A nanobody on the glutamate-lined helix of a bacterial response regulatory domain

A glutamate stands in the middle of the site, on an exposed helix whose outer face mixes acidic side chains with greasy ones. A binder here has to satisfy that charge and also cover the apolar patch beside it. The target is a response regulatory domain-containing protein from bacteria; domains of this family typically act as phosphorylation-controlled switches in signaling.

Target sequence: MGIESVKPKLIIVDDEALICEIYSEYFSQNGFDVFTANSVIEAIKIIKAKNPDIILSDVVMPVQDGFNLFEKVQLYNPSTPFVFMTGYEQDKRILKRLAKIGKKCITKPIRLDKLLELIKSEIKE

The glutamate is E25. Around it on the target lie L18, I19, E21, I22, Y23, Y26 and Q29, with R111, L112 and D113 alongside. The binder is a nanobody, and both chains are numbered sequentially.

Starting nanobody: QVQLQESGGGLVQAGGSLRLSCAASGSIGNFTAMTWYRQAPGKQREWVATMFSSGRLKYASSVEGRFTLSRDNAKNTVYLQMNSLKPEDTAVYYCNLYDAQGNYWGQGTQVTVSS

Co-folded model of the target and the binder:
Amino acid sequence: MGIESVKPKLIIVDDEALICEIYSEYFSQNGFDVFTANSVIEAIKIIKAKNPDIILSDVVMPVQDGFNLFEKVQLYNPSTPFVFMTGYEQDKRILKRLAKIGKKCITKPIRLDKLLELIKSEIKE
Amino acid sequence: QVQLQESGGGLVQAGGSLRLSCAASGSIGNFTAMTWYRQAPGKQREWVATMFSSGRLKYASSVEGRFTLSRDNAKNTVYLQMNSLKPEDTAVYYCNLYDAQGNYWGQGTQVTVSS
Repeated sequence: MGIESVKPKLIIVDDEALICEIYSEYFSQNGFDVFTANSVIEAIKIIKAKNPDIILSDVVMPVQDGFNLFEKVQLYNPSTPFVFMTGYEQDKRILKRLAKIGKKCITKPIRLDKLLELIKSEIKE
Repeated sequence: QVQLQESGGGLVQAGGSLRLSCAASGSIGNFTAMTWYRQAPGKQREWVATMFSSGRLKYASSVEGRFTLSRDNAKNTVYLQMNSLKPEDTAVYYCNLYDAQGNYWGQGTQVTVSS
């Protein structure tokens, strides 16, 4: 079995479709098999079908947020690497929840090269 | 560092055409996305069209079929061909470039469509 021929699977979850498409374009060109979702419901369907190696999710989304997604993923596969993104790093409630669950969070706007380095490092752990 | 310069705006009659240019300076080797936005007076900036590095093109429904993206790699330039222009297309048009190291904006070019 050719290990080098298997691309790591990344799902990007953000209610802003253009952001998902931009990130997907970049990561696909950098060796990832990329999936996107614009809601928690859509993301869960894809996660169960594709079993991604890492999840990158916005924190703030309408209806259900990134923390709701994280909780559902924990029930399904608690070992899946999960990285949050937020434009609300100064929000005390978001900071407290991130600290409680002990997961990494990236502040938007993000340089794509730095995001790539982080995502790669999370998979190698 | 990348700097963007839009050009090609102006005054045109309804039904007419304009071609906008977004020329990039500096080392632009591989952008991820180049996007046109527009902003009419008193309105929020709205997405118009995006060219991805793969060549994939995406358009807002309000302009699809009338506007066409293209590029000239030798000149580091992306074009927006605007046909069948309507007064509702009147706005300042901005180009935006997203690459691995940054997100860059041009200063904008005015498009005015008279009835």

Nothing here was measured in a laboratory: structures and binding outcomes alike come from a structure prediction model. Each step below was made on the running best, the strongest design so far by prediction.

The first step combined T50Q, F52L and Y98K. It seems that T50Q+F52L+Y98K, when placed in the running best, is strongly unfavorable to binding, by prediction, so the start was kept. In CDR2, T50 had packed on L18 and F52 on E21, I22 and E25; in CDR3, Y98 had covered I22 and L112. The variant had no dependable modelled pose, but lysine's charge probably suits the apolar I22 and L112 poorly.

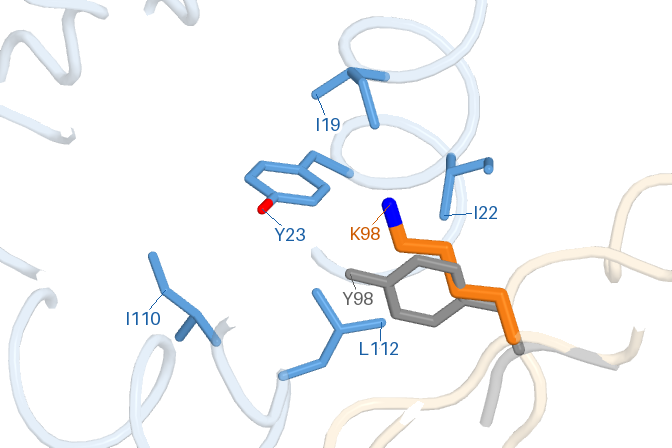
Y98→K at target residues I22, Y23 and L112, with the old side chain gray, the new one orange and the target blue. Each close-up shows one of several predicted models, with close polar atoms joined by dashes; only those that persist from model to model count as bonds in the text.

The next step was F52L+Y98F+A100F. So, the F52L+Y98F+A100F variant versus the running best: the variant is predicted to bind far weaker, and the start was kept again. A100, in CDR3, had packed on Y26 and shared backbone hydrogen bonds with L112 and D113. With no reliable pose for the variant, the loss cannot be traced to any one of the three mutations.

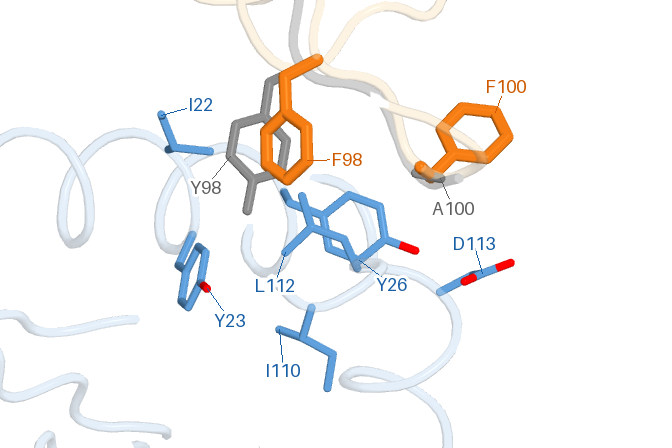
Y98→F and A100→F beside target residues I22, Y26, L112 and D113.

Then came S54D+K58R+D99S. Once S54D+K58R+D99S is introduced, the interaction between this binder and the target is predicted to weaken greatly; the start remained the running best. S54, in CDR2, had hydrogen-bonded to E25 through both backbone and side chain. D54 instead put a negative charge near that glutamate, a likely source of repulsion, and neighboring S53 lost its backbone hydrogen bond to E25. R58 kept the packing and salt bridge K58 had made with E21, and position 99 made only slight contact with L112 before and after.

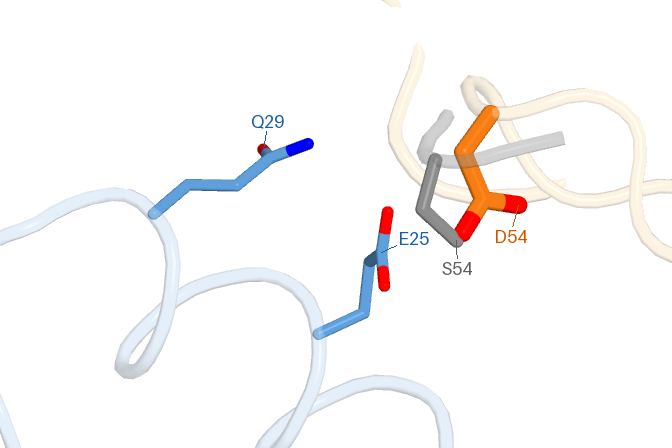
S54→D near target residues E25 and Q29.

F52L+S53T+Y98K followed. Grafting F52L+S53T+Y98K onto the running best is predicted to loosen its grip on the target badly, so the start was retained. S53 had used its backbone to hydrogen-bond E25 and its side chain to reach E25 and Q29. The model could not place the variant with confidence, leaving the fate of those bonds, and of the F52 and Y98 packing, unknown.

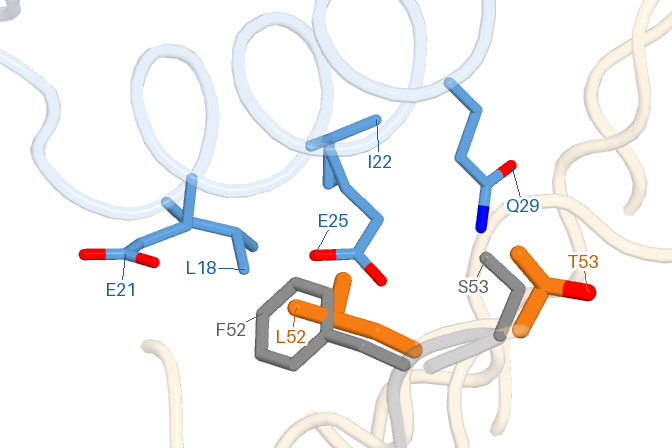
F52→L and S53→T near target residues E21, I22, E25 and Q29.

The next step changed three CDR2 positions: T50F+S53Q+S54D. The binder with T50F+S53Q+S54D is predicted to underperform the running best by a wide margin, and the start was kept. Again there was no trustworthy pose. The aspartate would bring like charge toward E25, if the loop stayed where it was, but the three effects cannot be separated.

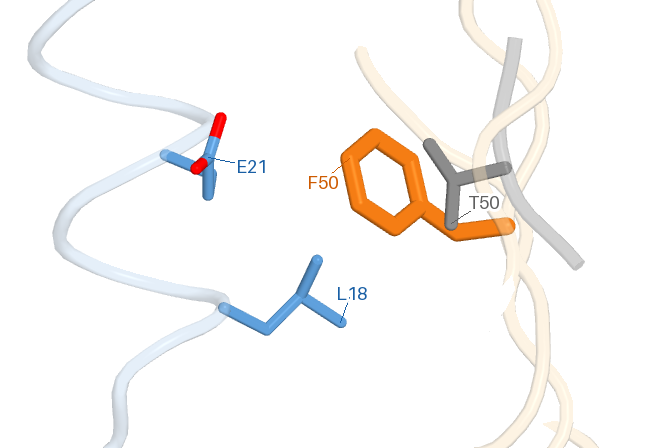
T50→F near target residues L18 and E21.

G29I, in CDR1, was tried alone. The G29I variant binds the target better, probably, and it became the running best. Neither G29 nor I29 held a steady contact with the target, so any benefit must be indirect. Elsewhere, Y98 gained packing on Y23 and a hydrogen bond to it; the contacts do not show how I29 brought that about.

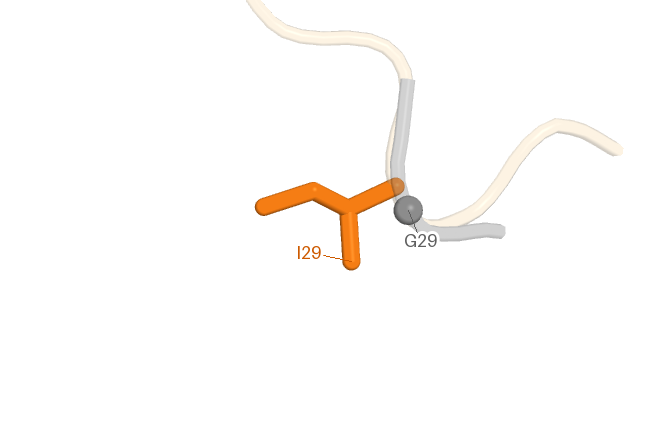
G29→I in CDR1, with no target residue close enough to be drawn.

On that design came T32V+Y98W+N103E. It seems that T32V+Y98W+N103E, when placed in the running best, is favorable to binding, by prediction, and all three mutations were carried forward. V32, in CDR1, packed on the same I22, E25, Y26 and L112 as T32 had. W98 gave up tyrosine's hydrogen bonds to Y23 and the backbone of I110, but kept its packing on I22, Y23 and L112 and added I19. The larger aromatic surface may have compensated. N103 had only grazed P109, and E103 made no steady contact. The shares of the three remain unknown.

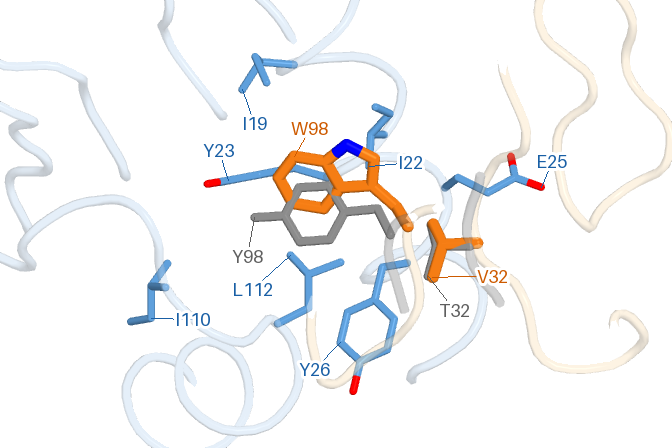
T32→V and Y98→W among target residues I19, I22, Y23, Y26 and L112.

F52P+S53T+K58L was next. So, the F52P+S53T+K58L variant versus the running best: the variant is predicted to bind weaker, and it was set aside. P52 kept only E25 of F52's three partners, T53 packed on E25 and Q29 without the serine's hydrogen bonds, and L58 packed on E21 but lost lysine's salt bridge. Y37 gained packing on L18, while A33 lost I22 and R56 lost a salt bridge with E25. Giving up a positive charge beside glutamates is a likely part of the cost.

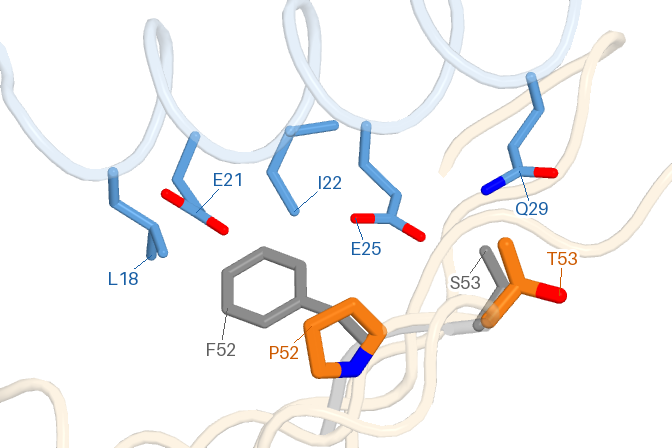
F52→P and S53→T near target residues E21, I22, E25 and Q29.

The following step joined S53L+A100R+Q101E. Once S53L+A100R+Q101E is introduced, the interaction between this binder and the target is predicted to weaken, so the running best was unchanged. L53 packed on Q29 but made none of the serine's hydrogen bonds. R100 kept A100's contacts and added packing on D113. Q101, in CDR3, had packed on R111 and hydrogen-bonded to D113; E101 set a negative charge near D113, which probably repels. V32 also lost E25, and T50 lost L18.

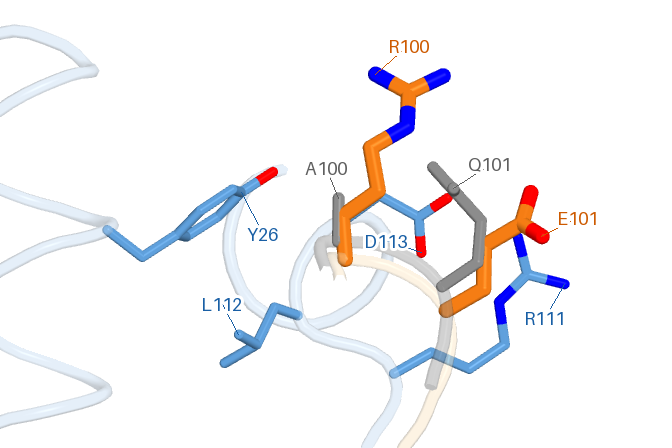
A100→R and Q101→E near target residues Y26, R111, L112 and D113.

M34V+T35V+T50V came next. Grafting M34V+T35V+T50V onto the running best is predicted to improve its grip on the target, and the trio was carried forward. V35, in CDR1, now packed on L18, which T35 had scarcely met; V50 held its packing there, and framework W47 joined them. More apolar surface around a leucine is a plausible gain. It came despite the loss of R56's salt bridge with E25 and W98's packing on L112. Position 34 had no steady contact either way.

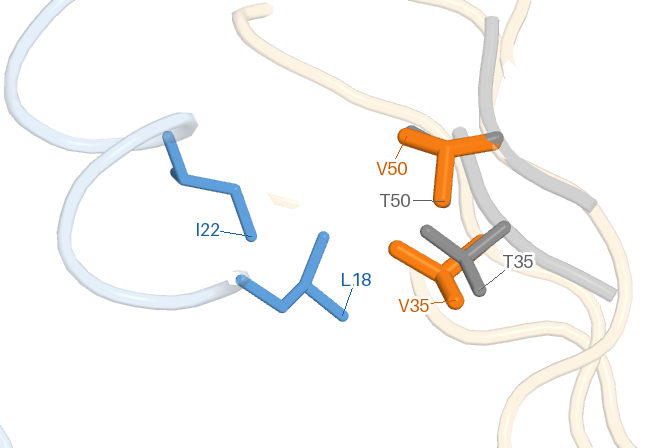
T35→V and T50→V near target residues L18 and I22.

Then A33S+S53W+S54N was tried. The binder with A33S+S53W+S54N is predicted to underperform the running best by a large margin, and it was dropped. S33, in CDR1, still packed on I22. W53 packed on Q29 but lost the hydrogen bonds to E25 and Q29, and N54 kept only a side-chain bond to E25. Leaving E25 with fewer polar partners is one likely cost. R56 lost its salt bridge with E21, V32 lost E25, and W98 exchanged I19 for L112.

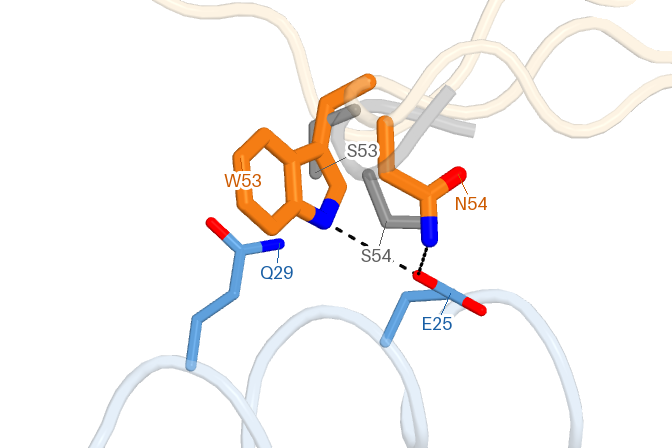
S53→W and S54→N near target residues E25 and Q29.

V32Y was tested by itself. The V32Y variant binds the target worse, probably, so V32 stayed. V32 had packed on E25, Y26 and L112; Y32 kept Y26, reached Q29 and lost the other two. Q101 also lost its packing on R111. Tyrosine may simply be too bulky to sit where the valine did.

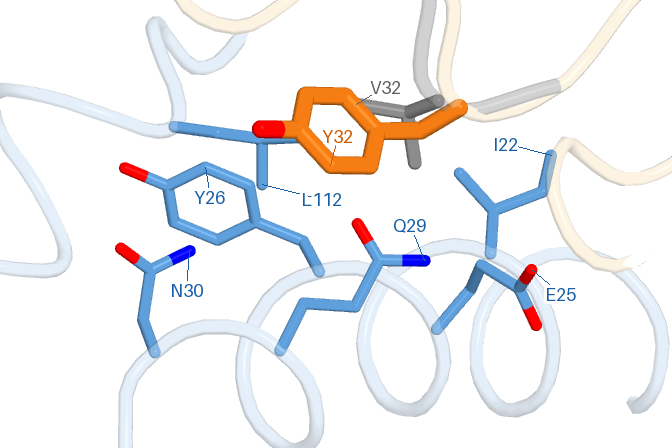
V32→Y near target residues E25, Y26, Q29 and L112.

The next step was V32I+R56Y+W98Y. It seems that V32I+R56Y+W98Y, when placed in the running best, is unfavorable to binding, by prediction, and the design was left alone. I32 traded L112 for I22. Y56, in CDR2, had no steady contact in place of arginine's salt bridge with E21, a likely cost because tyrosine carries no positive charge. Y98 kept I19 and I22 but lost Y23, and S53 lost its backbone bond to E25.

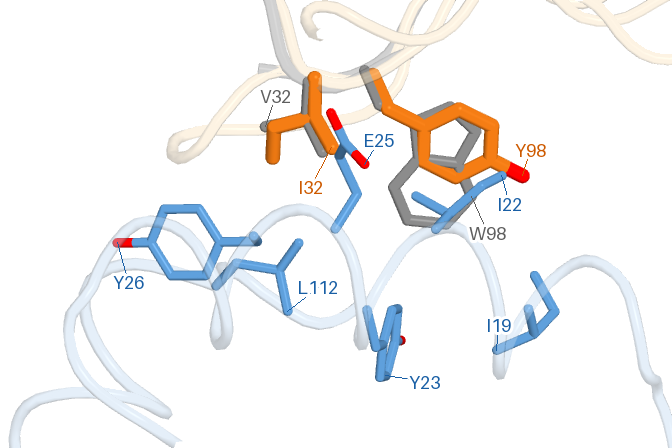
V32→I and W98→Y among target residues I19, I22, Y23, E25, Y26 and L112.

Q101R was also made alone. So, the Q101R variant versus the running best: they are predicted to bind about the same, and Q101 was kept. Both side chains packed on R111. The arginine placed like charges close together, yet no clear penalty appeared, and the contacts do not say why.

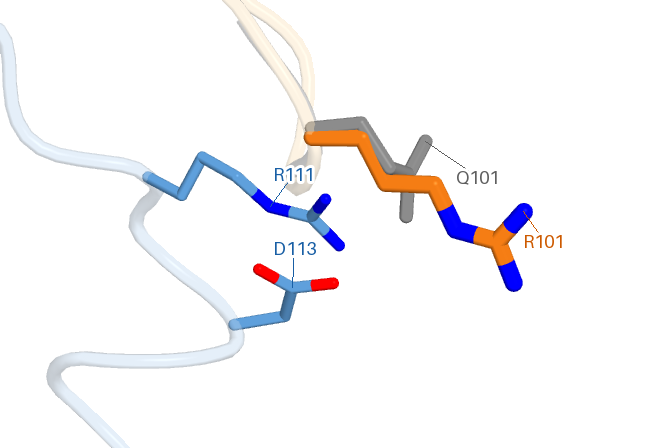
Q101→R near target residues R111 and D113.

A33L was another single mutation. Once A33L is introduced, the interaction between this binder and the target is predicted to weaken greatly, so A33 stayed. L33 still packed on I22, but F52 lost I22 and W98 lost I19 and Y23. The larger side chain probably crowds its neighbors out of position.

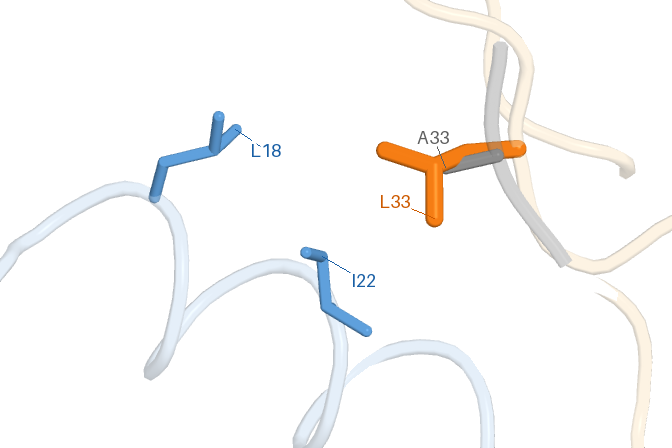
A33→L near target residues L18 and I22.

S53Y+S54L+A100Y followed. Grafting S53Y+S54L+A100Y onto the running best is predicted to loosen its grip on the target severely, and it was rejected. Y53 packed on Q29 and L54 only skimmed it, so the serines' hydrogen bonds to E25 were gone, a probable cost for a charged residue. Y100 kept Y26 and the backbone bonding with D113 but lost that with L112. R56 gained a salt bridge with E25, while V32 lost E25 and Q101 lost R111.

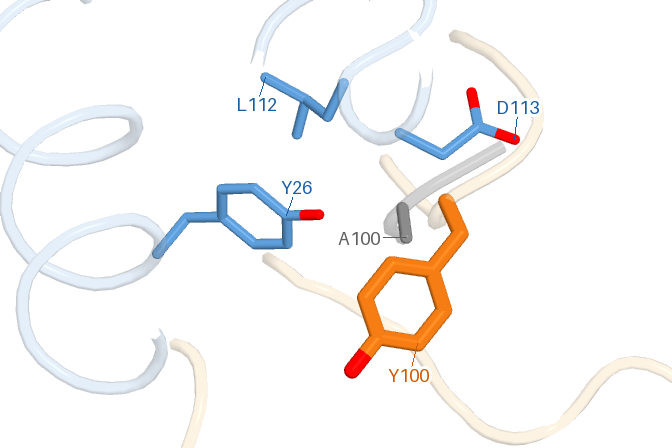
A100→Y near target residues Y26, L112 and D113.

The next step placed three aromatics together: V32W+V35Y+A100W. The binder with V32W+V35Y+A100W is predicted to underperform the running best by far, and the design did not change. V32 had packed on E25, Y26 and L112, V35 on L18, and A100 on Y26. No pose was reliable enough to show what replaced those contacts, though the added bulk may be hard to fit.

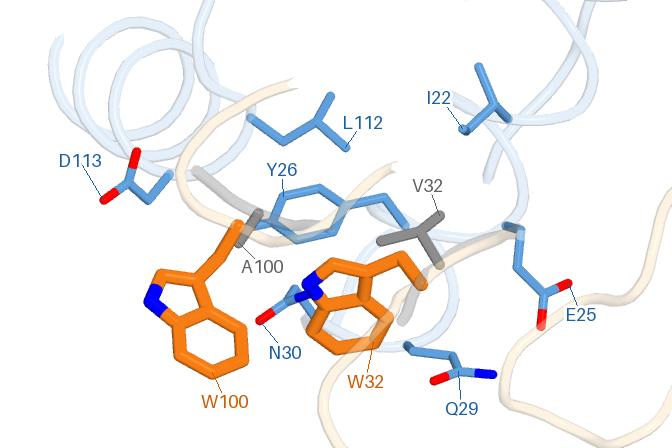
V32→W and A100→W near target residues E25, Y26, L112 and D113.

I29S+V32T+W98Y was then tried. The I29S+V32T+W98Y variant binds the target worse, probably, and was not adopted. Position 29 still touched nothing steadily. T32 kept valine's contacts and added I22, whereas Y98 held only I22, losing I19 and Y23. The smaller aromatic surface at 98 may contribute, but the step does not isolate it.

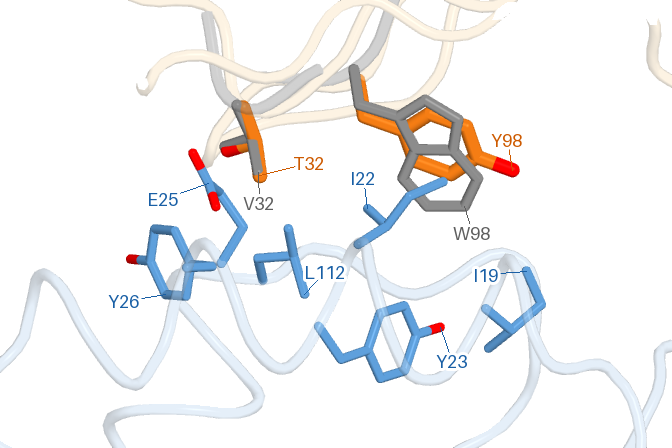
V32→T and W98→Y among target residues I19, I22, Y23, E25, Y26 and L112.

The overall best is therefore the starting nanobody with G29I, T32V, M34V, T35V, T50V, Y98W and N103E, predicted to bind far better than the start.

Final nanobody: QVQLQESGGGLVQAGGSLRLSCAASGSIINFVAVVWYRQAPGKQREWVAVMFSSGRLKYASSVEGRFTLSRDNAKNTVYLQMNSLKPEDTAVYYCNLWDAQGEYWGQGTQVTVSS

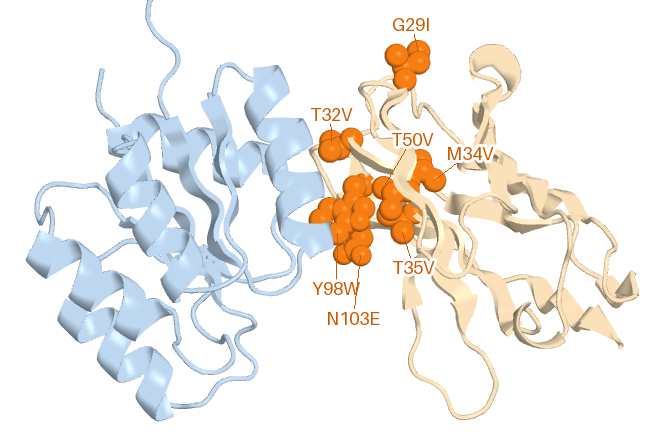
The whole final complex, with the target pale blue, the binder pale orange and the side chains changed from the start shown as orange spheres.

What this target wants, as far as the predictions favor anything, is a polar grip on its glutamates beside a well-filled apolar patch. At 53 and 54, small serines that hydrogen-bond to E25 are favored; every replacement tried there lost, though always in company. Aspartate at 54 is best avoided, since it brings like charge to E25. Positive charge at 56 and 58 suits E21: arginine at 58 preserved the salt bridge, while tyrosine at 56 and leucine at 58 lost it, again within combinations.

For the apolar patch, the predictions favor small valines at 35 and 50 against L18, phenylalanine at 52 and a broad aromatic at 98, where tryptophan did well and lysine belonged only to failing sets. Position 33 should stay small, as leucine alone was costly. Valine suits 32, where tyrosine alone was worse. Alanine at 100 is the safer choice, since every larger side chain tried there came in a losing combination. Position 101 tolerates glutamine or arginine, but glutamate beside D113 looks risky. Isoleucine at 29 helped on its own without touching the target, a reminder that a useful change need not lie at the contact surface.